A tryptophan, its broad indole ring carried on a helix, is the most distinctive residue of this largely helical site. The target is a RelE/ParE family toxin of a type II toxin-antitoxin system from Comamonadaceae, and the binder is an antibody Fv. All structures and effects on binding described here are computed, not measured.

Target sequence: MPCHVTWRPHALEQLAELVERIAAHDFAAARRLHDDLWQAPDPLTKDPMVVHKPSPFVEGQREIVVRPAYIVLYELDEVTKTATVTAVYHARQQRP

Starting design: VH: DVQLQESGPGLVKPSQSLSLTCSVTGYSITEGPIWSWIRQFPGNKLEWMGYIDYDGDTKFNPSLKSRFSITRDTSKNQFFLKLNSVTTEDTATYYCTRGGKYLGYRSFWGQGTSVTVSS VL: DIQLTQTTSSLSASLGDRVTISCRASQDNNTIVNWYQQKPDGTVKLLIYYEFISWSGVPSRFTASGSGRDYSLAISNLEQEDIATYFCQQLNNGVTTFGGGTKLEIK

Folding the sequences together gives this model.
């Protein structure tokens, strides 16, 4: 019962901007980070029962931790089987 | 919503200067990665002219250096193109854009403004 | 230095068809390719970000692929709204370069 993954426009912009900051210093590392963040919700397409922690900052959303410092937030709609990525940020940005 | 709108004269005489303004709403030009000018010639060829980044630093297409400048006014949330000593070869549609500095994407485009250089 | 070649400048197809637009970079050196749609009224939208990722709001019938120096944009189940010119684009050493464009017409 696969979950369909979509990305909110703002989340795609956040992903691109995070990677842009790394690319200034190390383009190869920036590409690897991009791929890790982009692929982070992929387990949801195979098993929506994959457990991610609720966000401590945004009610009703869950978080995926990537490389201890990066957070991918998403909402899960169990009726439509749709996971919507709503934000991507570095944990030290203190995002709600 | 982020919106970009070009403005400026539609007709310029050879040897004069072309001045264009990009007005940005919905996002601060001090927060985006880069703000670019791209022009499209008759026959559809696109040419990147240059950008100004969020810190106000500029980079120009090296084939075009010495004839134009890109500046900004952060209080009005605008950035500008000034192209000196125009010729008929500068006839094009001019677009302003927002995008990424190292990944190269241009996620927002203005509608474009047509400029004809003619006697 | 770096050139992007779209060898097909114009392409004609029927509604419901699948078409493929090709773009070839003159060098294979760790670059990112993006794709744009320019409608007849001049409106330009980012279609494909970071080689293969559809930008927000782009229909799923648009897909991108590529390896090495060769990149493709595929459009399946063509609709009237797909009448446009399509450009590939890359960044090399801080210089942005566009392909020559492929104009898609629907018969």
């Amino acid at each position: 019962m696969p979950c369909h993954v979509t990305w909110r426009p703002h989340a795609l912009e956040q992903l691109a901007e995070l990677v842009e900051r790394i690319a200034a210093h190390d383009f190869a590392a920036a590409r690897r980070l991009h791929d890790d963040l982009w692929q982070a919700p992929d387990p949801l397409t195979k098993d929506p029962m994959v457990v991610h922690k609720p966000s401590p900052f945004v009610e009703g959303q869950r978080e995926i931790v990537v490389r201890p410092a990066y957070i991918v937030l998403y909402e899960l709609d169990e009726v439509t089987k749709t996971a919507t990525v709503t934000a991507v940020y570095h944990a030290r940005q203190q995002r709600p | 919503d982020v919106q970009l709108q070009e403005s400026g004269p539609g007709l310029v005489k050879p040897s004069q200067s072309l001045s264009l303004t990009c007005s940005v709403t919905g996002y601060s030009i001090t927060e985006g990665p880069i703000w670019s000018w791209i022009r499209q010639f008759p026959g559809n060829k696109l040419e990147w002219m240059g950008y100004i980044d969020y810190d106000g630093d500029t980079k120009f297409n090296p084939s075009l250096k010495s004839r134009f400048s890109i500046t900004r006014d952060t209080s009005k949330n605008q950035f500008f193109l000034k192209l000196n000593s125009v010729t008929t070869e500068d006839t094009a549609t001019y677009y302003c854009t927002r995008g990424g500095k190292y990944l190269g994407y241009r996620s927002f485009w203005g509608q474009g403004t047509s400029v004809t250089v003619s006697s | 230095d770096i050139q992007l070649t779209q060898t097909t400048s114009s392409l004609s197809a029927s509604l419901g068809d699948r078409v493929t637009i090709s773009c070839r970079a003159s060098q294979d050196n760790n670059t990112i390719v993006n794709w744009y749609q320019q409608k007849p009224d001049g409106t330009v939208k980012l279609l494909i970000y970071y080689e293969f990722i559809s930008w927000s709001g782009v229909p799923s019938r648009f897909t991108a692929s590529g390896s090495g120096r060769d990149y493709s944009l595929a459009i399946s189940n063509l609709e009237q709204e797909d009448i446009a010119t399509y450009f590939c684009q890359q960044l090399n050493n801080g210089v942005t370069t566009f392909g020559g464009g492929t104009k898609l017409e629907i018969k």

Binder residues are marked HC (heavy chain) or LC (light chain) and numbered sequentially along each chain. Initially, CDR-H3 lies against target Ala16, Glu17 and Val19 through Ala24. CDR-L2 reaches from target Pro9 to Arg31, His34 and Trp38, and CDR-L1 meets target Phe27.

## Trial 1: HC 100, LC 53

With HC glycine 100 to phenylalanine and LC isoleucine 53 to phenylalanine, predicted association with the target improves. In CDR-H3, glycine only grazes target Glu20, whereas the ring rests against Ala16, Glu17 and Glu20. In CDR-L2, LC Phe53 keeps isoleucine's contact with target Trp38 and adds Arg31 and His34, flat groups that suit an aromatic partner. The added packing plausibly outweighs small losses elsewhere. Both edits enter the running best.

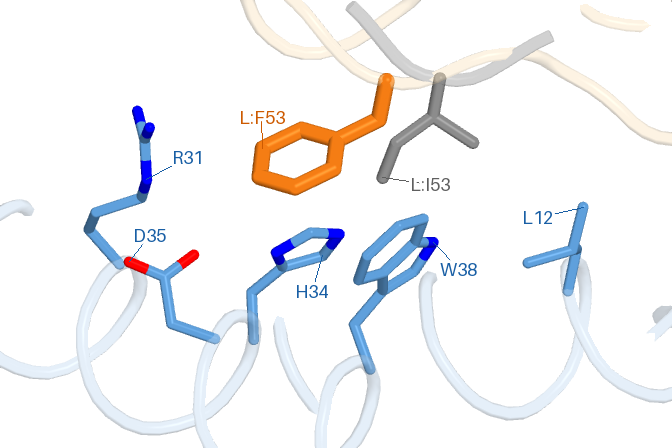
LC isoleucine 53 to phenylalanine near target Arg31, His34 and Trp38, with the old side chain gray, the new one orange and target residues blue. Only one of the repeated predictions is pictured each time, with dashes for its possible hydrogen bonds; a bond that most other predictions lack is treated as absent in the text.

## Trial 2: HC 33, LC 32 and 54

If HC proline 33 to tyrosine, LC isoleucine 32 to arginine and LC serine 54 to proline are made, the binder is expected to bind better. Proline scarcely reaches the target from CDR-H1, but HC Tyr33 packs against and hydrogen-bonds to target Glu17, which HC Tyr27 and Arg98 release. LC Arg32 restores a contact with target Phe27 that isoleucine lost in trial 1. LC Pro54, like serine, makes only marginal contact. All three edits are kept.

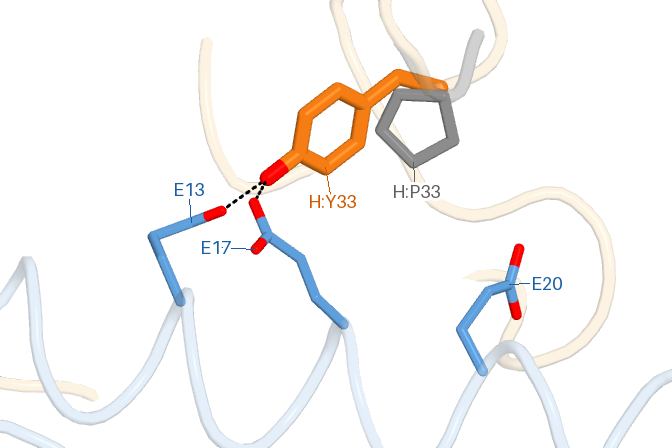
HC proline 33 to tyrosine, with target Glu13, Glu17 and Glu20.

## Trial 3: HC 107, LC 52

The variant with HC serine 107 to tyrosine and LC phenylalanine 52 to methionine has an estimated affinity far below that of the running best. The original residues only brush target Glu13 and Arg31, respectively, and the variant cannot be placed reliably. Contacts do not explain the loss, and the edits are dropped.

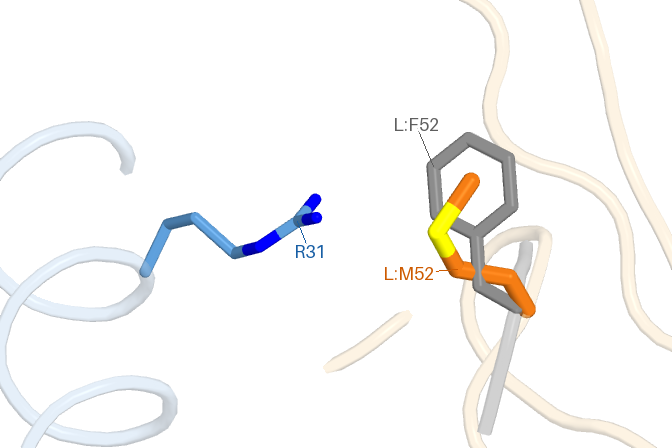
LC phenylalanine 52 to methionine near target Arg31, with the variant laid onto the earlier pose.

## Trial 4: HC 101, LC 56

For HC lysine 101 to arginine with LC serine 56 to asparagine, predicted affinity is diminished. HC Arg101 preserves the backbone hydrogen bond to target Glu20. LC Asn56 keeps target Pro9 and adds Leu12, but loses serine's hydrogen bond to the Trp7 backbone. That loss may contribute, although the edits cannot be separated. Neither is kept.

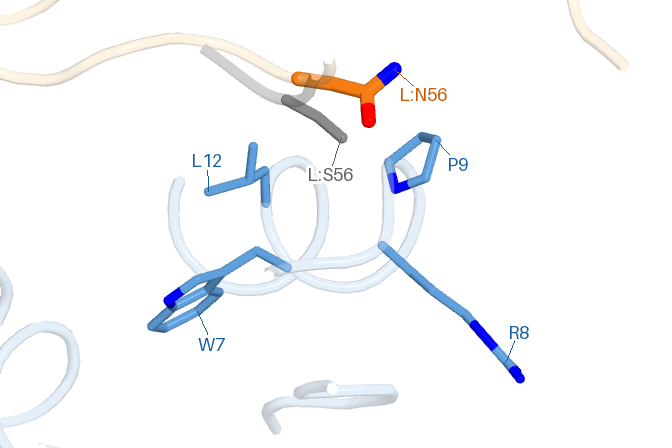
LC serine 56 to asparagine, with target Trp7, Arg8, Pro9 and Leu12.

## Trial 5: HC 100 and 101

The variant with HC phenylalanine 100 to asparagine and HC lysine 101 to histidine is predicted to bind much worse. No dependable pose emerges. A small amide probably cannot replace the ring's packing on target Ala16, Glu17 and Glu20, and histidine gives up a positive charge beside an acidic helix. The running best stands.

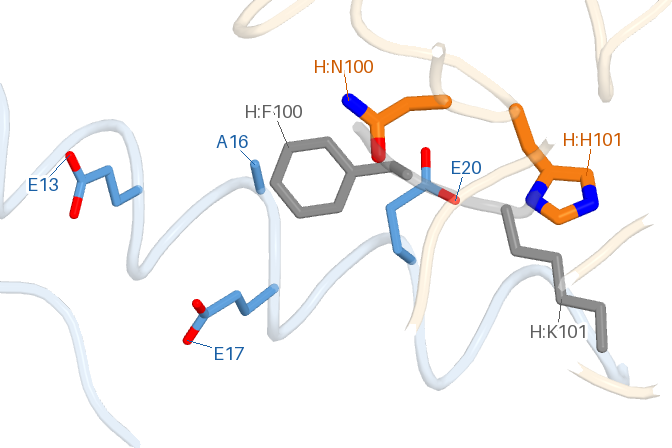
HC phenylalanine 100 to asparagine and lysine 101 to histidine, with target Glu13, Ala16, Glu17 and Glu20.

## Trial 6: HC 105, LC 29

With HC tyrosine 105 to phenylalanine and LC asparagine 29 to isoleucine, modelled association strengthens. Either HC ring just grazes target Ala16, and neither LC residue holds a steady contact. Elsewhere, LC Tyr50 regains its hydrogen bond to the backbone of target Arg31, and LC Glu51 its salt bridge to that residue. The benefit may therefore be indirect. Both edits are carried forward.

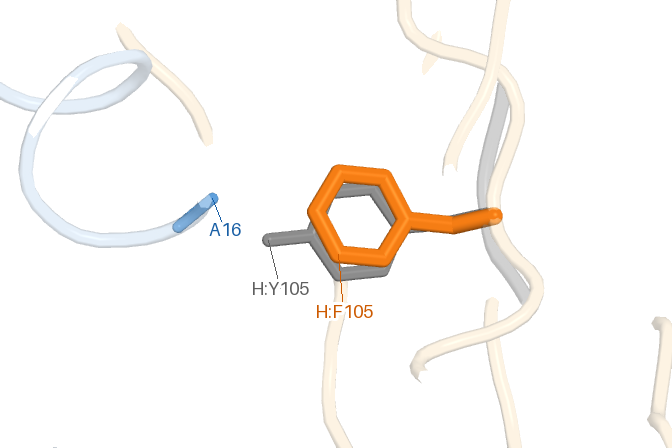
HC tyrosine 105 to phenylalanine beside target Ala16.

## Trial 7: HC 102, LC 49 and 52

If HC tyrosine 102 to valine, LC tyrosine 49 to phenylalanine and LC phenylalanine 52 to tyrosine are made, binding is expected to be far worse. HC Val102 still touches target Glu20 but loses the backbone hydrogen bond to it and the packing on Ala23 and Ala24. Lacking a hydroxyl, framework residue LC Phe49 loses target His34. LC Tyr52 gains packing on target Arg31 and Asp35 and a hydrogen bond to Asp35, apparently too little compensation. The edits are discarded.

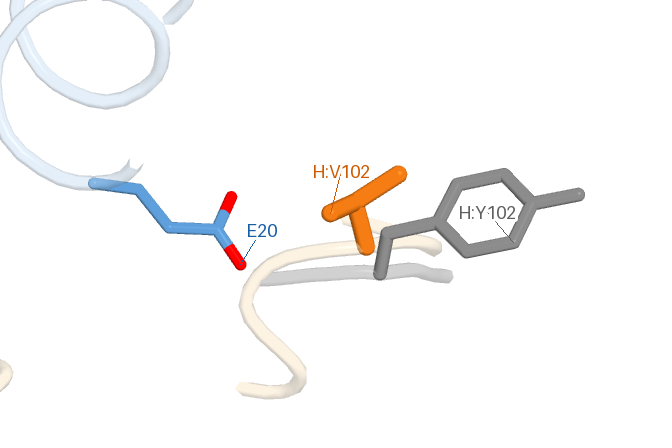
HC tyrosine 102 to valine at target Glu20, with the old binder laid onto the new pose.

## Trial 8: HC 98 and 100

With HC arginine 98 to leucine and HC phenylalanine 100 to leucine, estimated affinity is far lower than that of the running best. The variant has no reliable pose. Leucine cannot form the salt bridge that HC Arg98 now makes with target Glu13, and likely covers the helix less well than HC Phe100. Neither edit is kept.

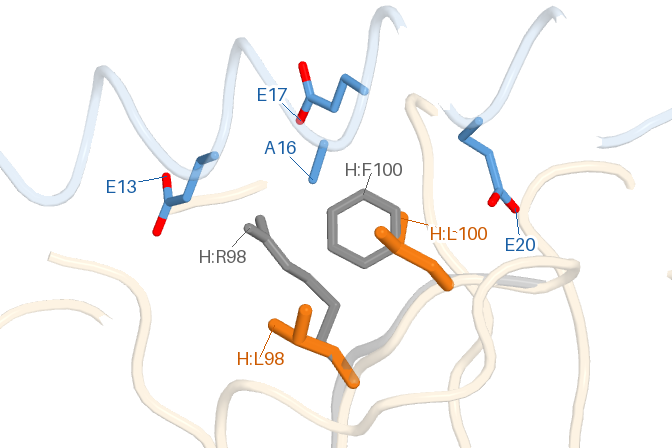
HC arginine 98 and phenylalanine 100 each changed to leucine, with target Glu13, Ala16, Glu17 and Glu20.

## Trial 9: HC 101, LC 53 and 54

For HC lysine 101 to leucine, LC phenylalanine 53 to leucine and LC proline 54 to asparagine, predicted affinity is sharply diminished. The variant's position is uncertain, so its contacts are unknown. The edits remove a charge near target Glu20, the ring against Arg31, His34 and Trp38, and a rigid proline that now packs on Trp38. Any could matter, and all are dropped.

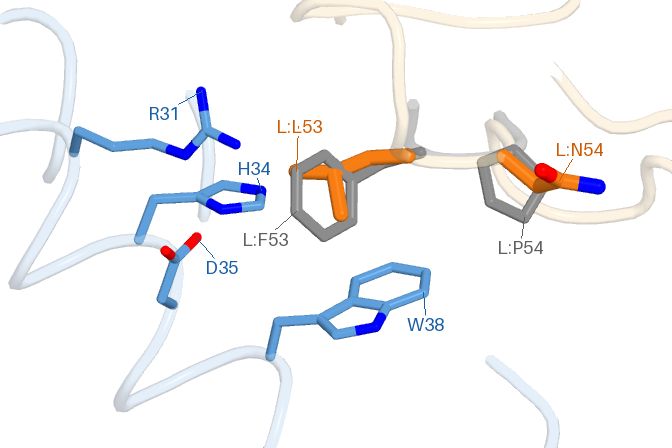
LC phenylalanine 53 to leucine and proline 54 to asparagine, laid onto the earlier pose near target Arg31, His34, Asp35 and Trp38.

## Trial 10: HC 100 and 102, LC 56

The variant with HC phenylalanine 100 to arginine, HC tyrosine 102 to tryptophan and LC serine 56 to tyrosine is predicted to bind worse. HC Arg100 keeps the ring's packing and adds a salt bridge and a hydrogen bond to target Glu13. However, HC Trp102 and Leu103 lose their backbone hydrogen bonds to target Glu20, and HC Tyr33 leaves Glu17. LC Tyr56 trades the hydrogen bond to target Trp7 for packing. The new charge pair seems not to offset these losses, and the running best stands.

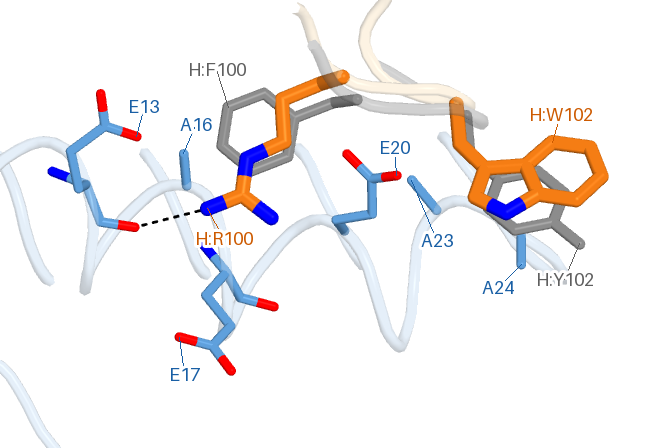
HC phenylalanine 100 to arginine and tyrosine 102 to tryptophan, with target Glu13, Glu17, Glu20, Ala23 and Ala24.

## Trial 11: HC 103 and 108

With HC leucine 103 to phenylalanine and HC phenylalanine 108 to valine, computed association deteriorates greatly. HC Phe103 keeps target Val19 and Glu20 and exchanges Ala16 for Phe27 and Ala30. HC Val108 loses only a faint contact with target Glu13. The contacts do not account for so large a drop; valine may support the base of CDR-H3 poorly. Both edits are discarded.

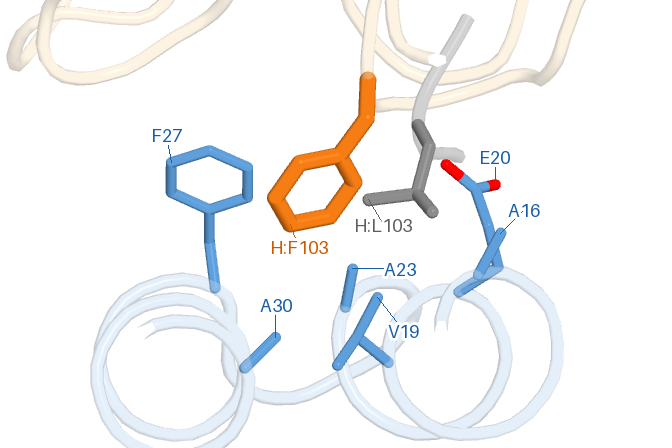
HC leucine 103 to phenylalanine, with target Ala16, Val19, Glu20, Phe27 and Ala30.

## Trial 12: LC 54 and 55

If LC proline 54 to tryptophan and LC tryptophan 55 to phenylalanine are made, the binder is expected to bind much worse. LC Trp54 loses target Trp38, and the smaller LC Phe55 only skims Leu12, where tryptophan covers Leu12 and Glu13. LC Tyr49 and Tyr50 also lose hydrogen bonds to the target, suggesting that CDR-L2 sits differently. Neither edit is kept.

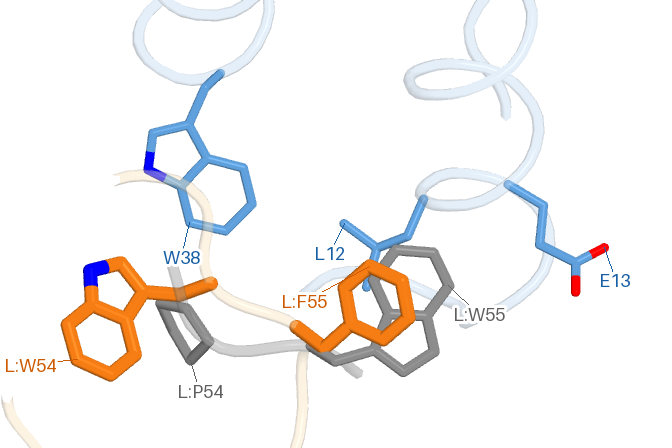
LC proline 54 to tryptophan and tryptophan 55 to phenylalanine, with target Leu12, Glu13 and Trp38.

## Trial 13: LC 50 and 56

The variant with LC tyrosine 50 to isoleucine and LC serine 56 to isoleucine has an estimated affinity close to that of the running best. LC Ile50 keeps target His34 but loses Val19 and Arg31. LC Ile56 gives up the hydrogen bond to target Trp7 and packs on Pro9, Leu12 and Glu13, while LC Trp55 gains Ala16. New packing may balance the losses. The running best is unchanged.

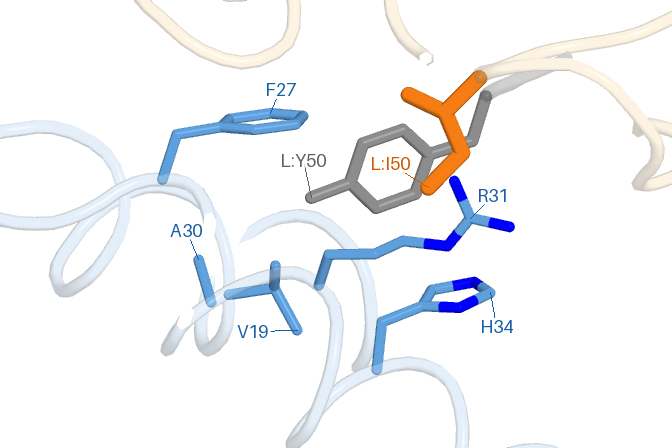
LC tyrosine 50 to isoleucine, with target Val19, Arg31 and His34.

## Trial 14: HC 98 and 102, LC 54

For HC arginine 98 to tyrosine, HC tyrosine 102 to asparagine and LC proline 54 to leucine, predicted affinity is greatly diminished. HC Tyr98 replaces the salt bridge to target Glu13 with a neutral hydrogen bond and packing. HC Asn102 keeps tyrosine's contacts, though with a smaller side chain. LC Leu54 leaves target Trp38, and LC Tyr50 again loses Val19 and its hydrogen bond to Arg31. The lost charge and rigidity are plausible causes. The edits are dropped.

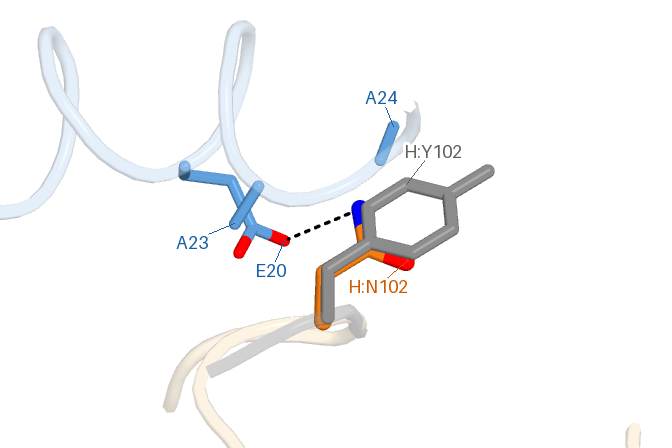
HC tyrosine 102 to asparagine, with target Glu20, Ala23 and Ala24.

## Trial 15: HC 33, LC 53

The variant with HC tyrosine 33 to asparagine and LC phenylalanine 53 to leucine is predicted to bind worse. HC Asn33 hardly reaches target Glu17, which returns to HC Tyr27 and Arg98. LC Leu53 keeps only target Arg31, losing His34 and Trp38, and LC Pro54 also leaves Trp38. Both shorter side chains appear to cover too little surface, and neither is kept.

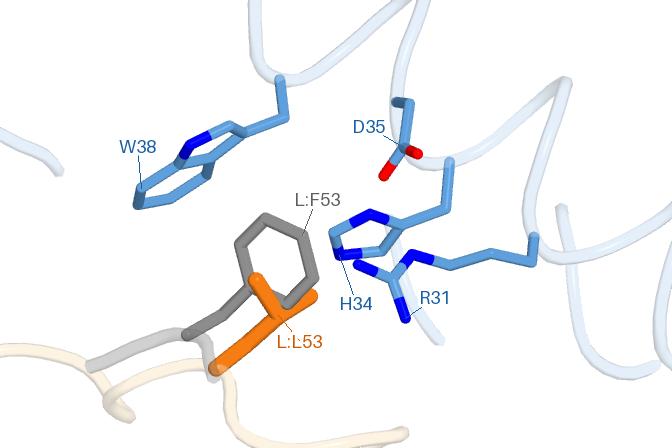
LC phenylalanine 53 to leucine, with target Arg31, His34, Asp35 and Trp38.

## The final design

The best design overall comes from trial 6 and carries HC Tyr33, Phe100 and Phe105 with LC Ile29, Arg32, Phe53 and Pro54. It is predicted to bind far better than the start, with moderate confidence in the modelled interface.

Final design: VH: DVQLQESGPGLVKPSQSLSLTCSVTGYSITEGYIWSWIRQFPGNKLEWMGYIDYDGDTKFNPSLKSRFSITRDTSKNQFFLKLNSVTTEDTATYYCTRGFKYLGFRSFWGQGTSVTVSS VL: DIQLTQTTSSLSASLGDRVTISCRASQDINTRVNWYQQKPDGTVKLLIYYEFFPWSGVPSRFTASGSGRDYSLAISNLEQEDIATYFCQQLNNGVTTFGGGTKLEIK

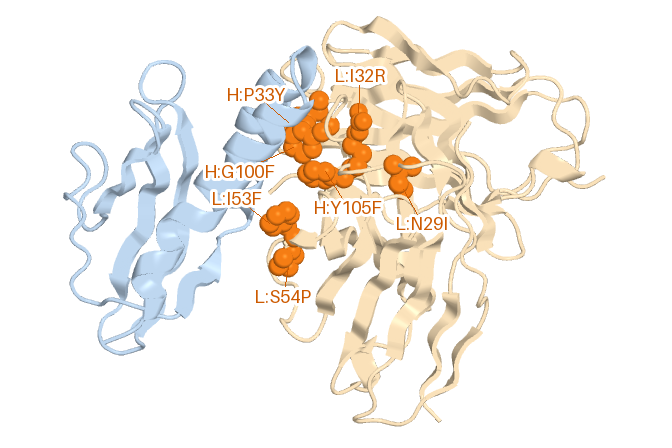
The final complex, with the target pale blue, the binder pale orange and side chains that differ from the start as orange spheres.

## What the predictions favor

No edit is tested alone, so these preferences are inferences from combinations. Along the target's acidic helix, the predictions favor a positive charge at HC Arg98 for Glu13, a long hydrogen-bonding ring at HC Tyr33 for Glu17, and an aromatic face at HC Phe100. HC Lys101, Tyr102 and Leu103 hold target Glu20 through their backbone, with the tyrosine and leucine covering small hydrophobic residues nearby.

On the light chain, they favor a ring at LC Phe53 against target Arg31, His34 and Trp38, with rigid LC Pro54 beside it. LC Trp55 supplies a large surface for target Leu12 and Glu13, LC Tyr49 a hydroxyl for His34, LC Glu51 a negative charge for Arg31, and LC Arg32 a long side chain against Phe27. LC Tyr50 and Ser56 tolerate a joint change to isoleucine.

The predictions disfavor shrinking the contacting aromatic rings, neutralizing HC Arg98, replacing LC Pro54 or disturbing the backbone bonds to target Glu20. Peripheral residues also call for caution, since variants that change HC Ser107, HC Phe108 or LC Phe52 all fare poorly in the models.